# Mutations in a nanobody against an Actinokineospora HEAT repeat protein

The target is a HEAT repeat domain-containing protein from Actinokineospora.

Target sequence: MDDKSRAELLGIVRRGEVVSATDALLCIVLNEPDNRWVEQVVLECLEAGKTEAVRQLAVTCVGHIVRLHGELVDSRLRRKLDEYAKDPTYAGLVEAARDDIEVYERRGPF

Starting nanobody, numbered sequentially along the chain: QVQLQESGGGLVQAGGSLRLSCAASGSDLNPIVMGWYRQAPGKQREFVAISSYTHPADAGSVKGRFTISRDNAKNTVYLQMNSLEPEDTAVYYCNVFDGTGVYWGQGTQVTVSA

Here is the predicted structure of the unmutated complex.
């Protein structure tokens, strides 16, 4: 995506309107090839997302990042999953994301 | 509360096609994200395809053989499965994210014979 499209979608994610924010977040995660920037967007949603819906989708999107890119670069994403796993509202979503990570993460020789 | 009704599974020969449907219903239904997953015996659940309100996407593992679509007026998501292979044999699950939680269907069996 070009810089204008990234800025527009990120602005929508931040406004907290549930339908448009979650649609924009998923669009970023599924279509943006720069996974480092995508990870930053998802991490922001996990830390400061305005609505439970945005935070719930952000948990799910950690799994999608690994499925699409084979890795998580920012270790804070795994730590946020561990924090969210303690909350019953998110525990099932964390389990699904962990399944995606286990299936799709590429590993080096060790 | 959200209820999901999957249909369209069955037995098909390799190279064939199936179309799965999943209709969501319930009070205060807001199906923001709908998707398909599958689970073969002895394996973990695998992502197949997802559709937000306006943006469909699919899993790379099916290499464009499967196409997701949705009819927002009917709260229904579809999975068109073409060029089926025996390794596509699995229970296919629909899910819905409605802003309050994730809801799963009971699954529909797809069996692809050689």
């Amino acid at each position: 995506m070009d810089d204008k499209s990234r800025a527009e979608l990120l602005g929508i994610v931040r406004r907290g309107e549930v339908v448009s924010a979650t649609d924009a977040l998923l669009c970023i995660v599924l279509n943006e090839p720069d996974n480092r920037w995508v990870e930053q967007v998802v991490l922001e949603c996990l830390e400061a997302g305005k609505t439970e819906a945005v935070r719930q989708l952000a948990v799910t999107c950690v799994g999608h990042i690994v499925r699409l890119h084979g890795e998580l670069v920012d270790s804070r994403l795994r730590r946020k999953l561990d924090e969210y796993a303690k909350d019953p509202t998110y525990a099932g979503l964390v389990e699904a994301a962990r399944d995606d990570i286990e299936v799709y993460e590429r590993r080096g020789p060790f | 509360q959200v209820q999901l009704q999957e249909s369209g599974g069955g037995l098909v020969q390799a190279g064939g096609s199936l179309r799965l449907s999943c209709a969501a219903s319930g009070s205060d239904l807001n199906p923001i994200v709908m998707g398909w997953y599958r689970q073969a015996p002895g394996k973990q659940r695998e992502f197949v395809a997802i559709s937000s309100y306006t943006h469909p996407a699919d899993a790379g593992s099916v290499k464009g053989r499967f196409t997701i679509s949705r009819d927002n007026a009917k709260n229904t998501v579809y999975l068109q499965m073409n060029s089926l292979e025996p390794e596509d044999t699995a229970v296919y699950y629909c899910n819905v994210f409605d802003g309050t939680g994730v809801y799963w269907g009971q699954g529909t069996q797809v069996t692809v014979s050689a």

All structures and effects reported here are computed predictions, not measurements.

Trial 1. I50N places a polar amide in CDR2 of the starting design, the first template, where Ile50 rests against target Leu26. The mutation seems to hurt predicted binding and is dropped. The variant cannot be placed reliably on the target. A likely reason is that asparagine is a poor partner for a nonpolar leucine.

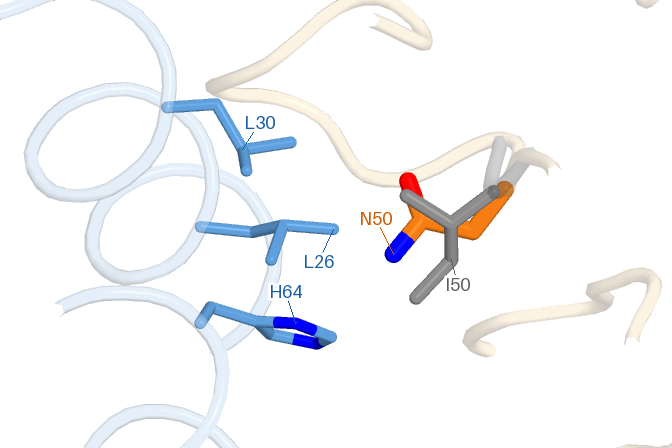
I50N overlaid on the template's pose, with the old side chain in gray, the new one in orange and target Leu26, Leu30 and His64 in blue. Dashes in these pictures mark polar contacts in a single prediction; the text follows the consensus of the predictions, so the two can differ.

Trial 2. A57G removes the methyl group of CDR2 Ala57, which lies against target Leu30. Its effect is to raise predicted affinity, and the variant becomes the template. Gly57 only grazes Leu30, but binder Ile32 now meets target Val18, and binder His55 gains contact with target Leu26 and a backbone hydrogen bond to target Asp23. The flexibility of glycine may let the loop settle more closely.

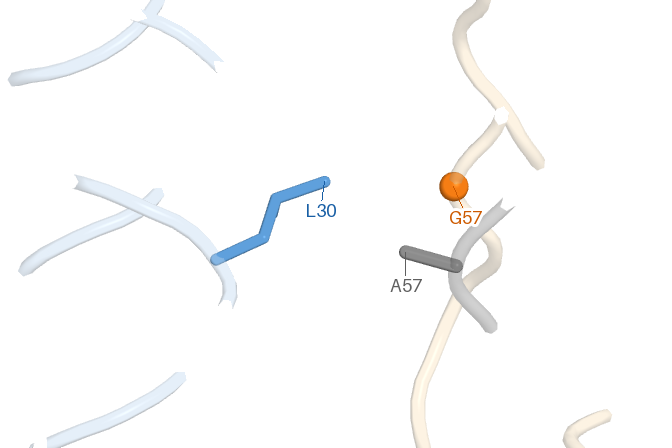
A57G beside target Leu30.

Trial 3. V33I+G101E enlarges CDR1 Val33, which lightly touches target Leu57, and adds an acid at CDR3 Gly101, which brushes target Gln56. The pair severely compromises predicted affinity and is discarded. No dependable binding arrangement emerges, so there are no contacts to explain the loss, and neither mutation can be singled out.

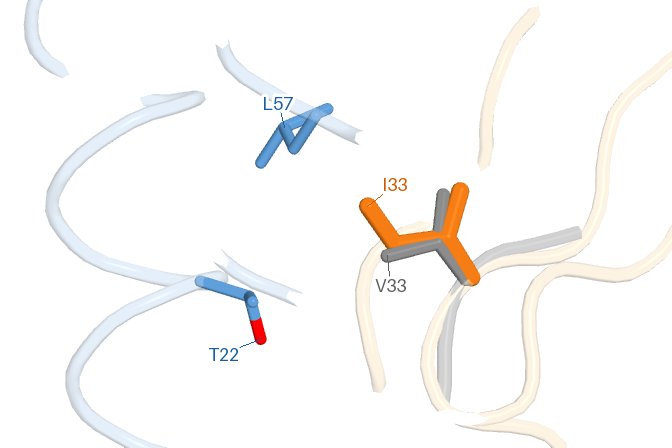
V33I overlaid on the template's pose, near target Thr22 and Leu57.

Trial 4. S52R replaces CDR2 Ser52, which hydrogen-bonds to target Asp23. It greatly hurts modelled binding, and the template stands. The nanobody's position on the target becomes uncertain. Although arginine can pair with aspartate, it is probably too long for a site where a small hydroxyl already reaches the acid.

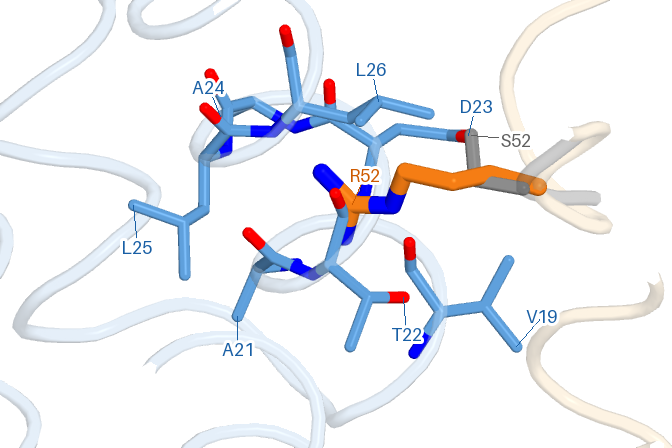
S52R overlaid on the template's pose, among target Val19, Thr22, Asp23 and Leu26.

Trial 5. H55K+G101H alters two loops. CDR2 His55 contacts target Leu26 and Cys27 and has a backbone hydrogen bond to Asp23, while CDR3 Gly101 skims target Gln56. The combination appears to damage predicted binding badly and is not kept. The variant has no well-defined placement. A charged lysine may sit poorly against the largely nonpolar Leu26 and Cys27, but the change at position 101 could also contribute.

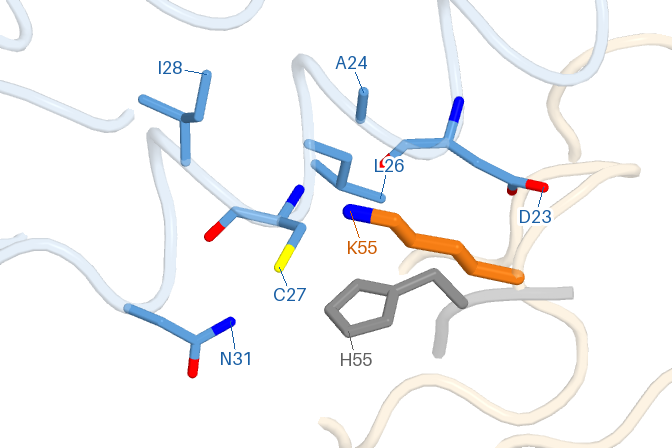
H55K overlaid on the template's pose, near target Asp23, Leu26, Cys27 and Asn31.

Trial 6. G101P puts a rigid proline in place of the CDR3 glycine at the edge of target Gln56. It leaves predicted affinity about unchanged, and the template keeps glycine. Pro101 meets target Thr89, and binder Thr100 gains a backbone hydrogen bond to Gln56. Elsewhere, binder Gln44 loses contact with target Val103, binder Arg45 loses its salt bridge to target Asp99, and binder His55 loses its backbone bond to target Asp23. These changes may roughly cancel.

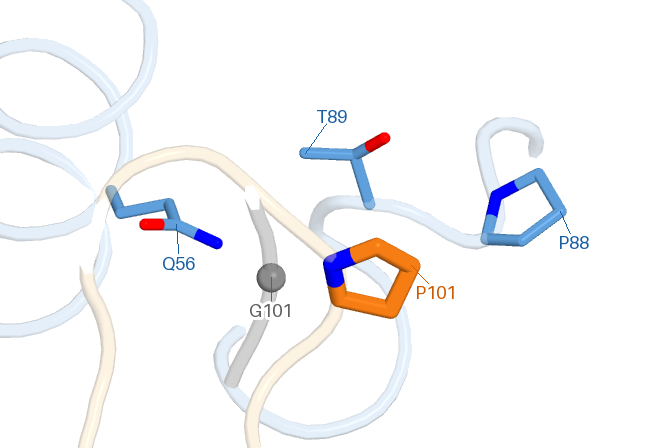
G101P with target Gln56, Pro88 and Thr89.

Trial 7. Y53R substitutes arginine for CDR2 Tyr53, which leans on target Val19 and forms a backbone hydrogen bond to target Asp23. The mutation sharply compromises predicted affinity and is set aside. The complex is too uncertain for its contacts to be read. This particular template may depend on the aromatic ring to help seat CDR2.

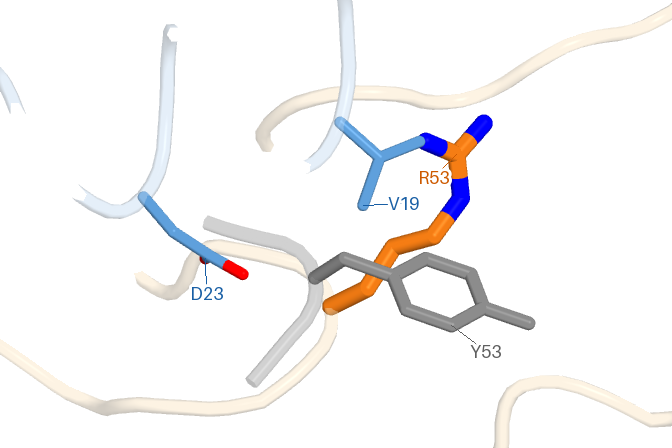
Y53R overlaid on the template's pose, near target Val19 and Asp23.

Trial 8. S51W+G101Q enlarges two small residues with marginal contacts, CDR2 Ser51 by target Leu26 and CDR3 Gly101 by target Gln56. The pair strongly hurts computed binding and is rejected. No reliable complex is predicted. A bulky tryptophan could distort CDR2, although its effect cannot be separated from that of the glutamine.

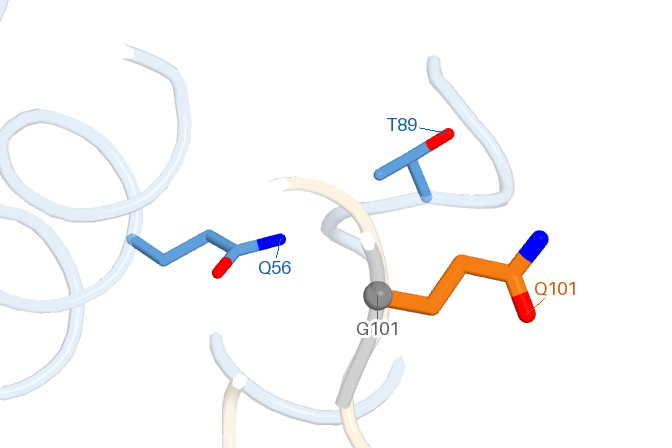
G101Q overlaid on the template's pose, near target Gln56 and Thr89.

Trial 9. G99E adds an acidic side chain at CDR3 Gly99, which makes only faint contact with target Glu52, Ala53 and Gln56. The mutation seems to help predicted binding and joins A57G in the template. Glu99 just reaches target Glu52, while the salt bridge from binder Arg45 to target Asp99 and the contact of binder His55 with target Leu26 both disappear. These contacts do not explain the improvement.

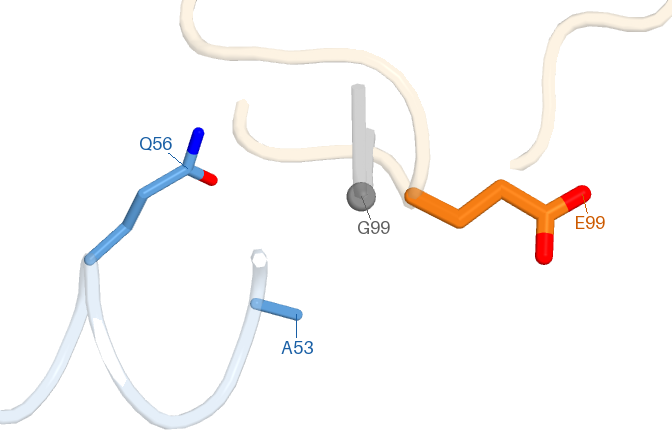
G99E with target Ala53 and Gln56.

Trial 10. S52T+H55K changes two CDR2 residues: Ser52, which touches and hydrogen-bonds to target Asp23, and His55, which lies against target Cys27. Together they lower predicted affinity by a wide margin, and neither is retained. The variant lacks a trustworthy binding geometry. The extra methyl of threonine may crowd Asp23, or lysine may be unsuitable near Cys27. H55K also features in trial 5, but neither trial isolates it.

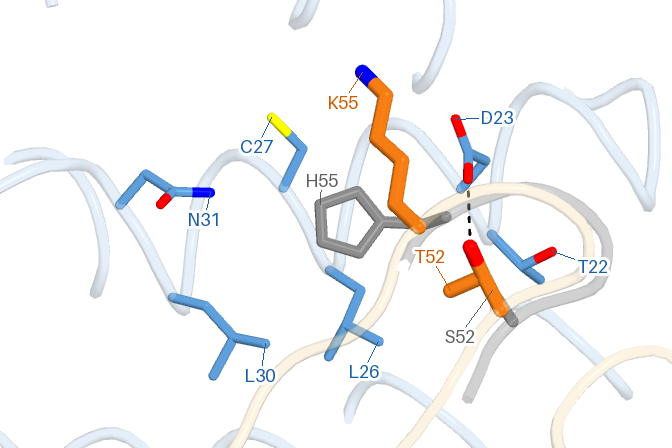
S52T+H55K with target Thr22, Asp23, Leu26 and Cys27.

Trial 11. Y53L exchanges the ring of binder Tyr53, which contacts target Val19, for a smaller aliphatic side chain. The mutation compromises predicted affinity, so tyrosine stays. Leu53 preserves the backbone hydrogen bond to target Asp23 but no longer rests on Val19, and binder Ser52 loses its close packing with Asp23. Hydrophobic character alone is apparently not enough here, and reach or shape may matter more.

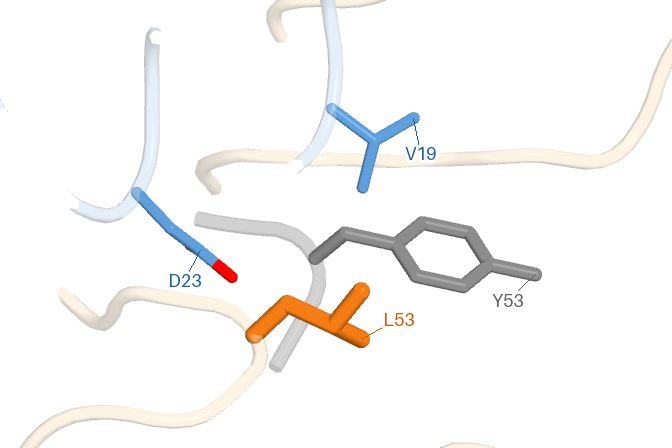
Y53L with target Val19 and Asp23.

Trial 12. N95S shortens Asn95, at the base of CDR3, which only glances off target Leu93. It hurts modelled binding and is not carried forward. Ser95 makes no consistent contact with the target. So faint a lost contact hardly accounts for the result, and the asparagine may instead support the conformation of the loop.

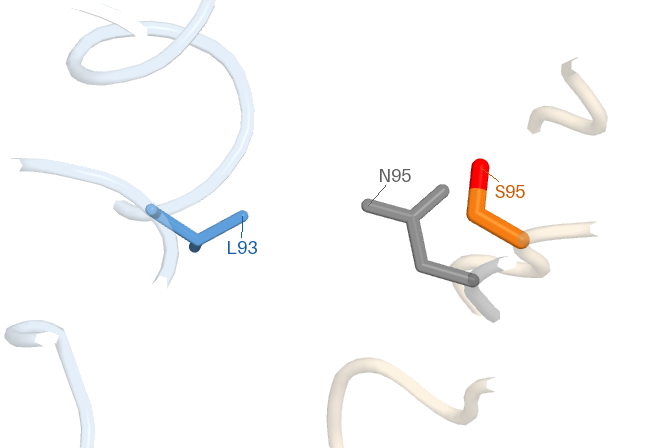
N95S with target Leu93.

Trial 13. H55V+D58Y replaces CDR2 His55, which touches target Cys27, and CDR2 Asp58, which contacts target Leu30 and forms a salt bridge with target Arg67. The pair appears to help predicted binding greatly, and both mutations enter the template. Val55 nestles against target Asp23, Leu26 and Cys27, while Tyr58 makes a backbone hydrogen bond to Arg67 in place of the salt bridge. Binder Ile32 gains contact with target Ala53, binder Thr54 packs against Asp23, and binder Asp98 adds a backbone hydrogen bond to target Gln56. A compact, nonpolar valine plausibly suits this helical surface, and the gains in all three loops suggest a closer overall fit, but the credit belongs to the pair.

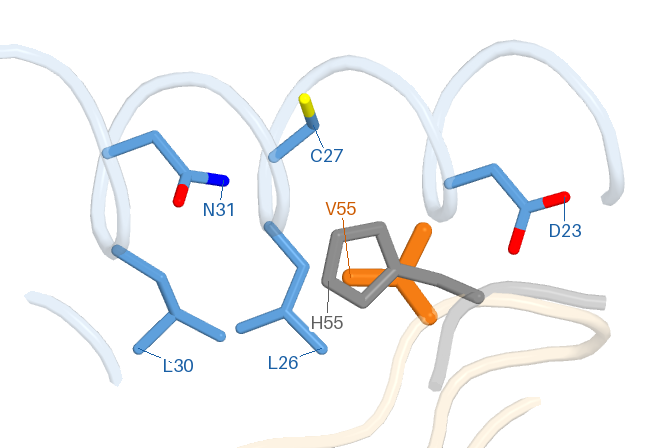
H55V with target Asp23, Leu26, Cys27 and Leu30.

Trial 14. S52N substitutes an amide for the hydroxyl of binder Ser52, which sits against target Asp23 and hydrogen-bonds to it. The effect is a steep fall in predicted affinity, and serine is retained. The variant cannot be positioned with confidence. Asparagine can also donate hydrogen bonds, so this result, like that of S52R, suggests a site with little room for a larger donor.

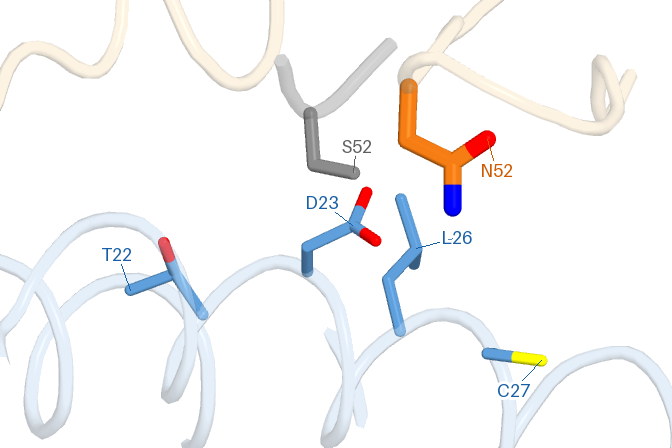
S52N with target Thr22, Asp23, Leu26 and Cys27.

Trial 15. G101D introduces a negative charge at binder Gly101, which still only brushes target Gln56. The mutation essentially spares predicted affinity, and the template is unchanged. Asp101 lightly touches target Gln56 and Thr89, and binder Val33 gains contact with target Thr22. Binder Phe97 and Glu99 lose contact with target Thr60 and Thr51, respectively, and binder Asp98 loses its backbone bond to Gln56. Taken with G101P, this suggests that position 101 is peripheral and fairly tolerant.

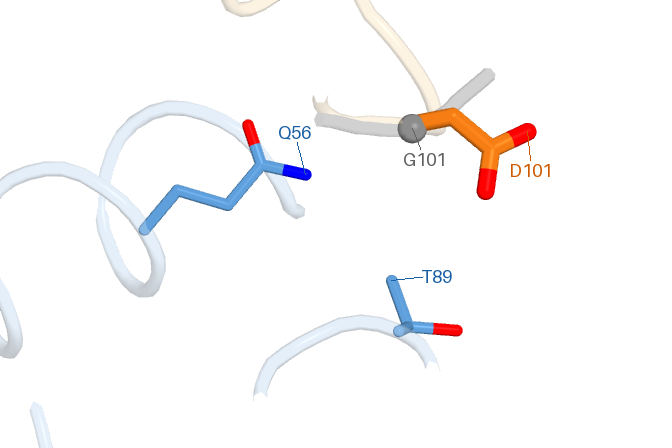
G101D with target Gln56 and Thr89.

Trial 16. Y53R returns on a template that has acquired G99E and H55V+D58Y since trial 7. Binder Tyr53 still contacts target Val19 and makes a backbone hydrogen bond to target Asp23. Here the mutation scarcely changes predicted binding, and the template keeps tyrosine. Arg53 preserves both interactions, probably because its long side chain reaches Val19. The contrast with trial 7 suggests that the intervening mutations make the interface less dependent on the ring.

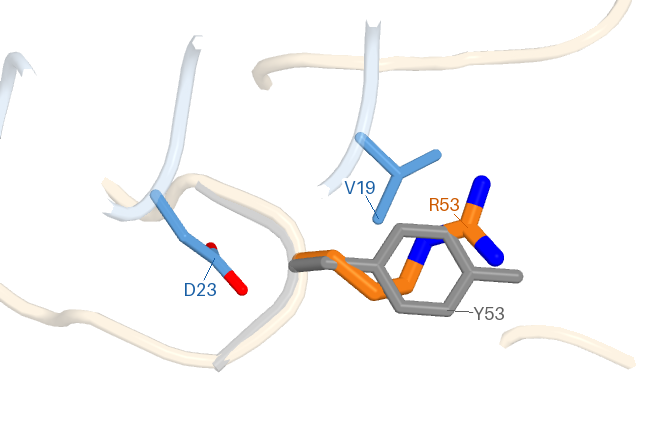
Y53R with target Val19 and Asp23.

The best design overall is the template from trial 13, which carries H55V+A57G+D58Y+G99E. Its predicted binding is far better than that of the starting nanobody, and its interface is modelled with confidence.

Final sequence: QVQLQESGGGLVQAGGSLRLSCAASGSDLNPIVMGWYRQAPGKQREFVAISSYTVPGYAGSVKGRFTISRDNAKNTVYLQMNSLEPEDTAVYYCNVFDETGVYWGQGTQVTVSA

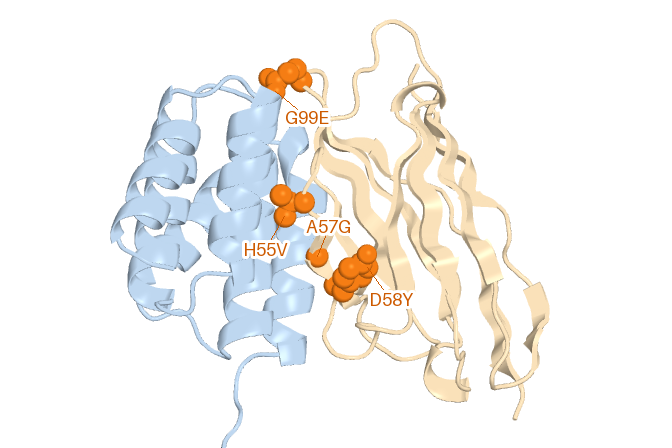
The whole final complex, with the target in pale blue, the binder in pale orange and the side chains of H55V+A57G+D58Y+G99E as orange spheres.

The predictions favor a CDR2 that fits closely along the target helix from Val19 to Cys27, with binder residues 52 to 55 gathered around target Asp23. In the binder, this means a hydrophobic side chain at 50, a small serine at 52, a residue able to reach target Val19 at 53, and glycine at 57. Valine at 55 and tyrosine at 58 are favored as a pair, even at the cost of a salt bridge.

In CDR3, the predictions prefer asparagine to serine at 95 and glutamate to glycine at 99. In the final model, binder Glu99 hydrogen-bonds to the backbone of target Glu52 and Ala53. Several untested positions also carry the interface: binder Phe97 lies against target Gln56, Leu57, Thr60 and Leu93, framework Phe47 meets target His64 and Arg67, and framework Arg45 forms salt bridges with target Glu95 and Asp99.

The predictions disfavor a polar amide at binder position 50, larger side chains at 52 and leucine at 53. Lysine at 55 is suspect, though it is tested only in pairs. Tolerance of arginine at 53 depends on the rest of the design, and neither proline nor aspartate at 101 brings a predicted gain.